The target was glutathione S-transferase from Novosphingobium sp. AP12.

Target sequence: MMQLLVPSWYPYQCLGRALDEMLGEPLARAPADANVAAEHVGEHWQFIALLDGGEPVLGTTAIGEALDRRYPTRRIIGIDPIGRAEVRAHVSRIEEMFWCLVMADMPDHPGFGRPLWNDGSGARERMLEEVPWRMDTIELFAAKRTTRFLSGELPSIADAFLAALLNTAAHQGIGPLLLRPSLQRWAAENGQGRPFTINT

Starting nanobody, numbered sequentially along the chain: EVQLVESGGGQVETGGSLRLSCQASGSISSFFVMAWFRQRPGKEREFVATIFRRSGSTTYGSSVKGRFTISRDNAKSTVYLQMNSLKPEDTAVYYCYANKGKSSSWGQGTQVTVSS

Here is the predicted structure of the unmutated complex.
Amino acid sequence: MMQLLVPSWYPYQCLGRALDEMLGEPLARAPADANVAAEHVGEHWQFIALLDGGEPVLGTTAIGEALDRRYPTRRIIGIDPIGRAEVRAHVSRIEEMFWCLVMADMPDHPGFGRPLWNDGSGARERMLEEVPWRMDTIELFAAKRTTRFLSGELPSIADAFLAALLNTAAHQGIGPLLLRPSLQRWAAENGQGRPFTINT
Amino acid sequence: EVQLVESGGGQVETGGSLRLSCQASGSISSFFVMAWFRQRPGKEREFVATIFRRSGSTTYGSSVKGRFTISRDNAKSTVYLQMNSLKPEDTAVYYCYANKGKSSSWGQGTQVTVSS
């Protein structure tokens, strides 16, 4: 049975919810205690993972591909070579920004091991300095779309990740710094429970 | 809680200049980032400029880049927005924004009106 292992960290909770919303139904959850997480994905780094009886699937694109195989008519990772390339490119840009937000929270999260930097205040500020130019790049490519979602008329893994990014930023008190015209239109159209819930 | 108060808005002719000020009730050296946003008539609030505490780096929205300059004066606990070569489409309510940790603060806004 396919199950989602979702860490207690708010950014990954946002991603888990966005995956449910993308699919229009909740994915089954694996038990979310530290011993179960360590068994599947290692003791010190806890990431969202898809469990399906075999090796854990880690990484947003890889999870998208596994879900696409289960839901082949949903276009979760794109359908033709151009569409798949577009979805993956969106995911790559969004994932880089998402990781900056995760790292900005890392010094305060009890589930991480010893941080590479011991001054959490400097680490958060440095990660937030990535926001303007990374969001400009995400906006540049989101503005090129001619479809309701980032790459088509159905939500893909890229759209789920964008929803997770925006909600994570809102939780961190920096939602306004991510405001860009095309992303605001995307959120207005797709973020009022159709299918995503976006808190900005 | 830090309070932000904008000032310096007003009416100006096309091609003119204004300088907006944002006075904080406490030290601005504690904020990670300060920014200006604006809301044009009938539009949603949009990003104008950002300044970061640590690096001093600045970024600008594409519609204002080259014309607007954000700066700060820590001694006066004030962030500025110098607006040059103003256009009618710059008419908006301008808001000061500041972020520290997971909390953020907004000013009440100041009106800028650019006449033809």

All structures and outcomes here were predicted by computer, and none was checked in the lab.

The first mutant carried R54D and K102D. The nanobody's R54, in CDR2, had lain against target E125 and made a backbone hydrogen bond to it, while K102, in CDR3, had formed a salt bridge with target D105 and touched Q172. Predicted affinity fell sharply. The mutant could not be placed reliably, perhaps because both new aspartates would have faced acidic residues.

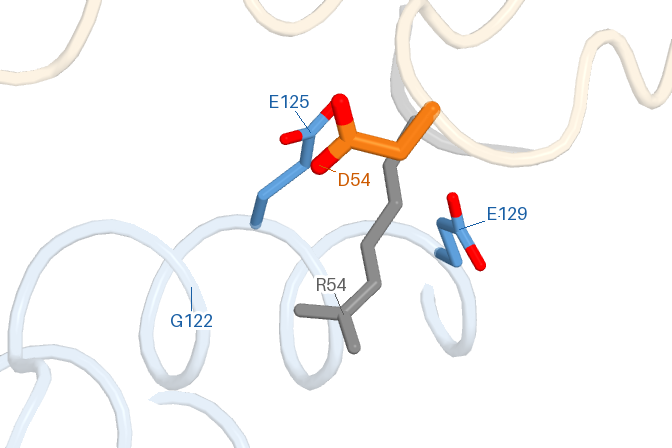
R54D overlaid on the earlier pose near target G122, E125 and E129, with the old side chain gray, the new one orange and target residues blue. Here and below, any dashes link polar atoms that lie close in one sampled model; the text follows the consensus of the predictions, so the two can differ.

Y97M, K102L and S104A all lay in CDR3. Y97 had hydrogen-bonded to the target's G173 backbone and rested on P176 and L177, K102 had paired with D105, and S104 had grazed G173. Computed binding went far down. M97 kept only L177, L102 kept only Q172, and A104 stayed marginal. Losing the hydrogen bond and salt bridge together was the likely cost.

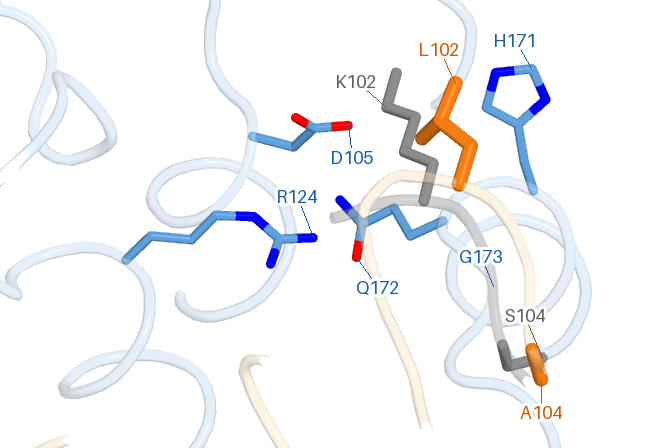
K102L and S104A beside target D105, R124 and H171 to G173.

Next came F52R and R54H in CDR2, where F52 had covered target L128, E129 and P132 and R54 had met E125. This mutant badly underperformed the start in silico. No dependable binding geometry emerged, though a charged arginine plausibly suited the nonpolar leucine and proline poorly.

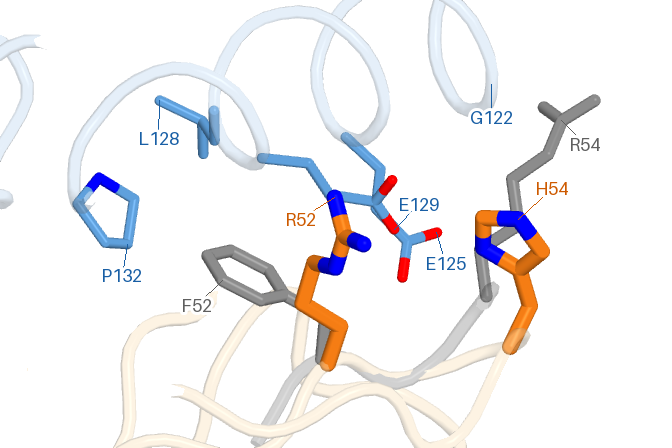
F52R and R54H superimposed on the earlier pose, near target E125, L128, E129 and P132.

F32S replaced a CDR1 ring lying on target R124 and E125, while K102R changed the partner of target D105. Predicted affinity was about the same, and the start remained the running best. R102 preserved the salt bridge, whereas S32 hardly reached the target, suggesting that the ring had contributed little.

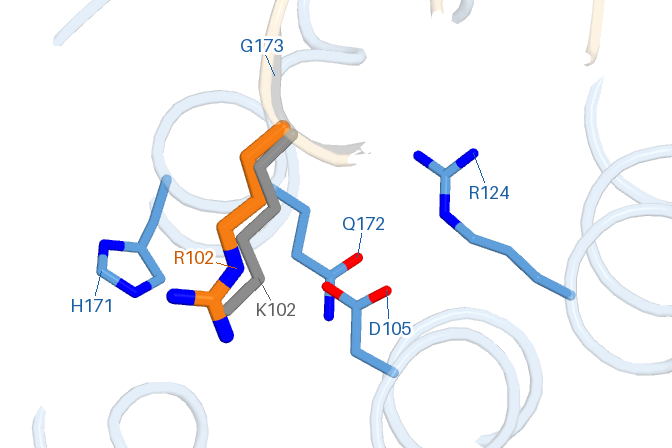
K102R with target D105, R124 and Q172.

F52L, R53M and K102G altered the ring over target L128 and P132, a CDR2 arginine paired with target E125, and the lysine paired with D105. Predicted affinity was much lower. The model found no convincing placement, possibly because an aromatic surface and the salt bridges were removed at once.

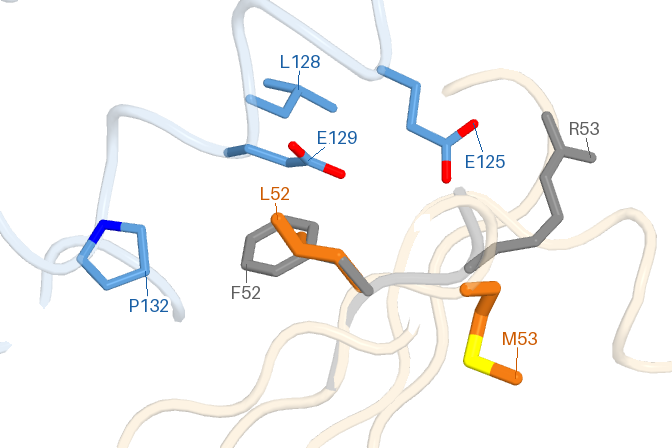
F52L and R53M laid onto the earlier pose, by target E125, L128, E129 and P132.

F32E and K102H changed the ring against target R124 and E125 and the lysine facing D105. Computed binding went up, making this the running best. E32 formed a salt bridge with R124, H102 hydrogen-bonded to D105 while retaining Q172, and the binder's N99 gained a hydrogen bond to R124. An acid probably complemented that arginine better than a ring had, although neither mutation was tested alone.

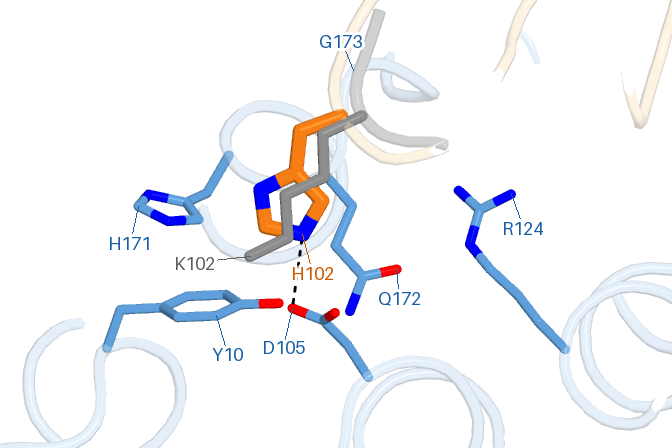
K102H among target Y10, D105, H171 and Q172.

On that background came R54H, S57H and Y97F. R54 had contacted target G120, G122 and E125, S57 in CDR2 had skimmed E129, and Y97 had bonded to G173 and touched L177. Predicted affinity hardly moved, so none was kept. H54 lost the G120 hydrogen bond and F97 the one to G173, but H57 settled against E129 and F97 against P176 and L177. New packing may have offset the losses.

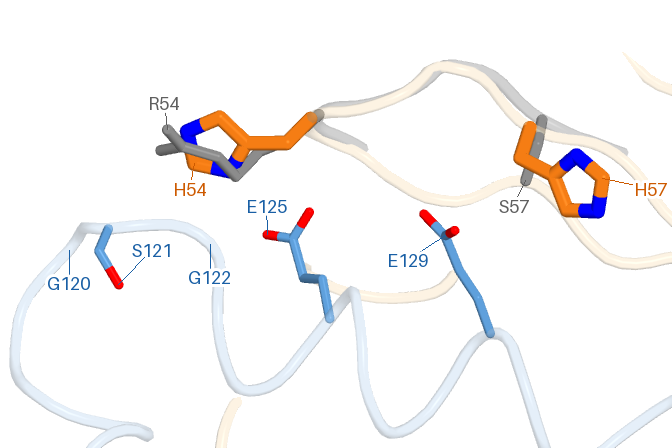
R54H and S57H near target G120 to G122, E125 and E129.

Another mutant combined A35L, G101N and H102K. A35 in CDR1 had scarcely reached target L177, G101 in CDR3 had bonded through its backbone to R124, and H102 had engaged D105. It outperformed the running best in silico, and all three mutations were carried forward. L35 nestled against target P176 and L177, N101 kept the backbone bond, and K102 restored the salt bridge. Leucine may have filled space beside this hydrophobic patch, though the binder's F37, Y97 and W106 gave up some contact there.

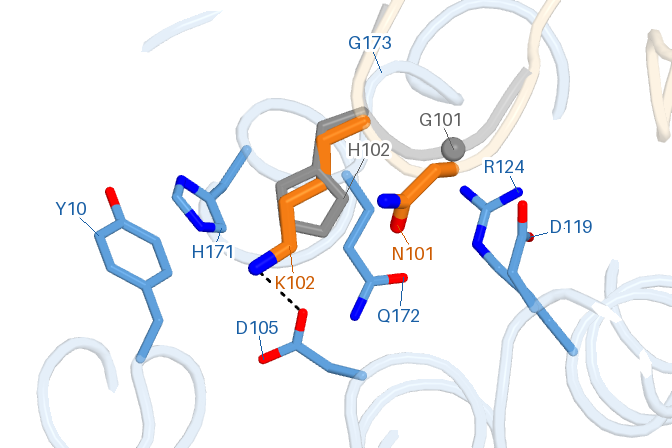
H102K and G101N with target D105, D119, R124 and H171.

T50R and Y97N replaced a CDR2 threonine touching target L177 and the tyrosine on G173 and P176. Predicted affinity fell steeply. R50 met P132 instead of L177, N97 lacked the G173 hydrogen bond, and the binder's L35 lost P176 and L177. Disrupted packing around that nonpolar patch seemed the likeliest cause.

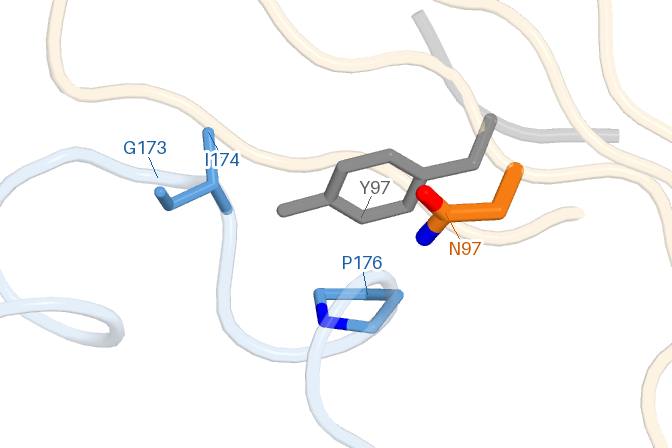
Y97N beside target G173, I174 and P176.

R53Q and T59F were both in CDR2, where R53 had formed a salt bridge with target E125 and T59 had touched P132. Predicted affinity rose, and the pair joined the running best. Q53 kept only the backbone hydrogen bond to E125, F59 spanned P132 and W133, and the binder's F52 gained contact with E125. The broader nonpolar contact may have outweighed the lost charge pair.

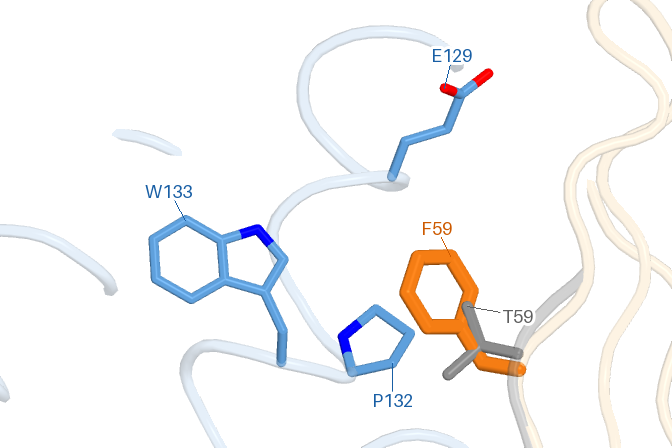
T59F with target E129, P132 and W133.

F52Q and Y97F changed the ring spread across target E125, L128, E129 and P132 and the tyrosine bonded to G173. Computed binding dropped a long way. Q52 only brushed the two glutamates, F97 kept just P176, and the binder's Q53 lost its bond to E125. Glutamine probably could not replace the ring's broad packing, though the missing tyrosine hydroxyl may also have mattered.

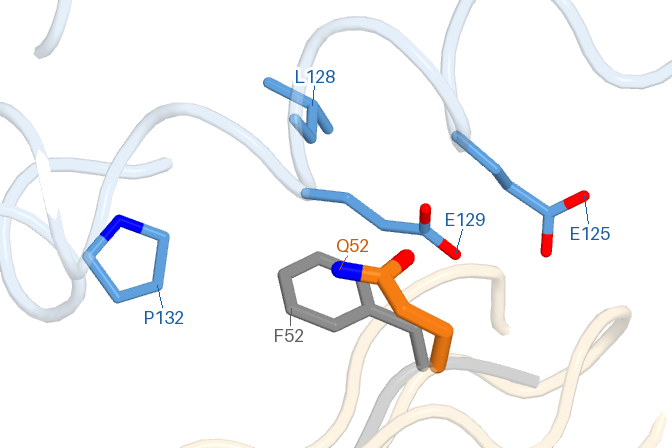
F52Q facing target E125, L128, E129 and P132.

Y97F was then paired with K102H, altering the binder's links to target G173 and D105. Predicted affinity was lower. F97 again lost G173, while H102 traded the salt bridge for hydrogen bonds to D105 and the H171 backbone. Each mutation had appeared earlier in a mutant that held level or improved, so any cost apparently depended on the surrounding residues or had been masked by them.

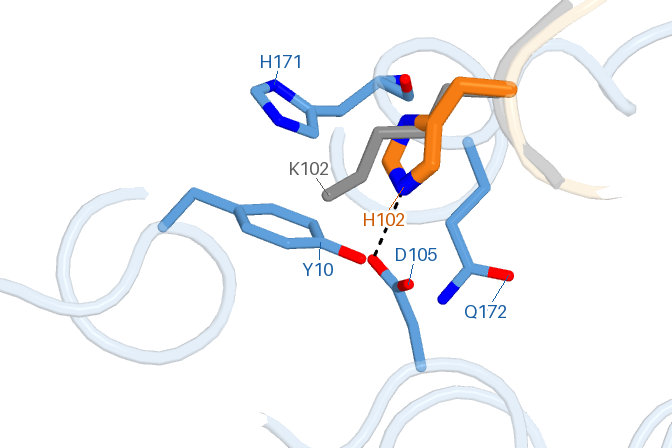
K102H near target Y10, D105, H171 and Q172.

E32Y and T50W put large aromatics in place of the glutamate paired with target R124 and the threonine on L177. The mutant underperformed by a wide margin in silico. Y32 reached L128 and W50 reached V131 and P132, but the R124 salt bridge vanished and the binder's L35 and F47 lost contacts with P176 and L177, respectively. Added bulk seemingly could not repay those losses.

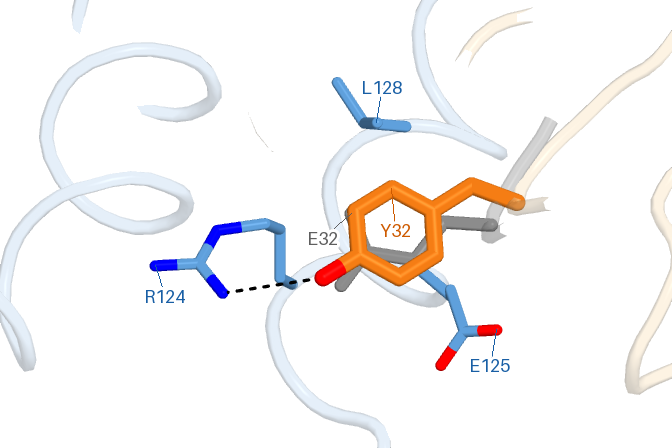
E32Y beside target R124, E125 and L128.

S57I in CDR2 and K100R in CDR3 changed residues that had only grazed target E129 and R124, respectively. Computed binding was essentially unchanged, and neither was adopted. The new side chains remained just as peripheral, which probably explained the indifference.

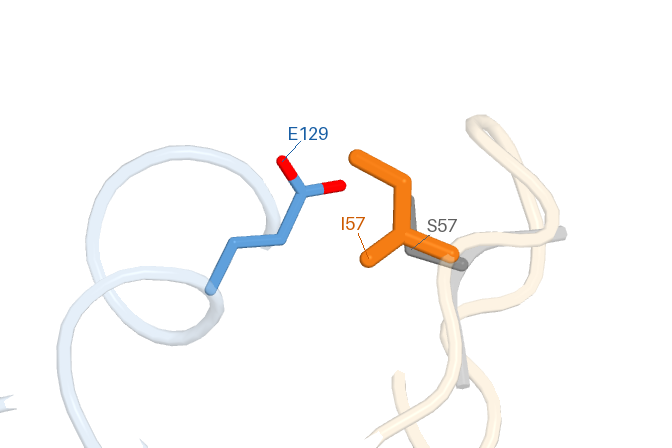
S57I next to target E129.

E32Q, R54W and S55D replaced the partner of target R124, the arginine along G120 and G122, and a CDR2 serine hydrogen-bonded to E125 and E129. Predicted affinity ended up far lower. Q32 made hydrogen bonds in place of the salt bridge, W54 shifted onto E125, L128 and E129, and D55 sat close to E129. Repulsion between those last two acids likely compounded the lost charge pair.

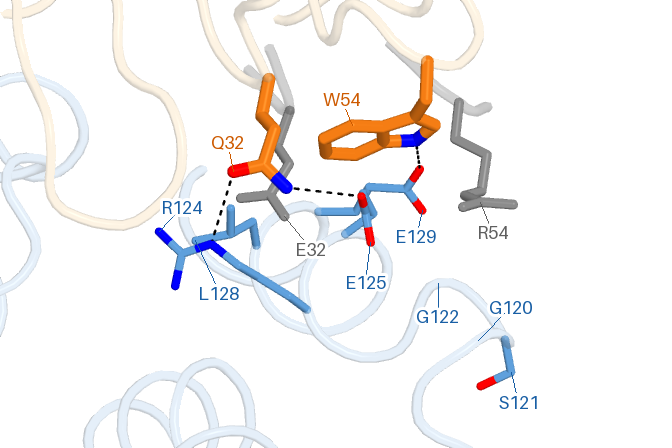
R54W and E32Q with target G120, G122, R124, E125, L128 and E129.

The best design overall carried F32E, A35L, R53Q, T59F and G101N, with position 102 back at its original lysine. Its predicted affinity was far higher than the start's, and its interface was modelled with confidence.

Final sequence: EVQLVESGGGQVETGGSLRLSCQASGSISSFEVMLWFRQRPGKEREFVATIFQRSGSTFYGSSVKGRFTISRDNAKSTVYLQMNSLKPEDTAVYYCYANKNKSSSWGQGTQVTVSS

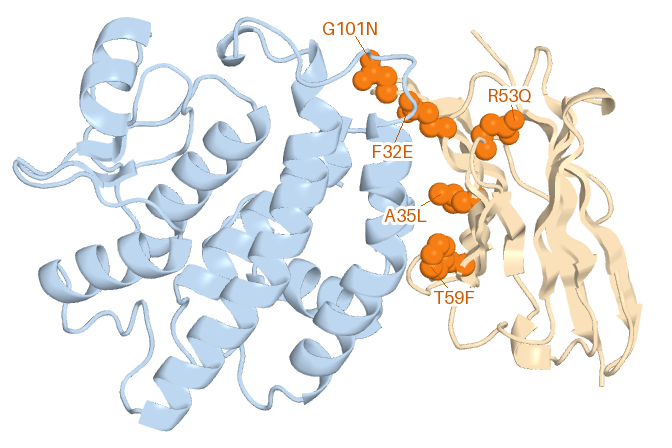
The final complex, with the target pale blue, the binder pale orange and side chains that differ from the start as orange spheres.

For this target, the predictions favored matching charges locally: an acid at binder position 32 for target R124, and a lysine at 102 for D105, where arginine and histidine also made polar contacts. Along the target helix from E125 to W133, they favored phenylalanines at binder positions 52 and 59, backbone hydrogen bonds from 53 to 55, and a small neutral hydrogen-bond donor at 55. The target's P176, L177 and L179 suited nonpolar contact from the binder's L35, F37 and F47, with a compact threonine at 50. Nearby, the target's G173 backbone took hydrogen bonds from binder Y97, N99 and S104.

Because mutations came in groups, individual contributions remained inferences. Still, the predictions argued against acids at binder positions 54 and 55 near the target's glutamates, bulky residues at 50, replacing the ring at 52 or 97, and leaving target D105 without a polar partner.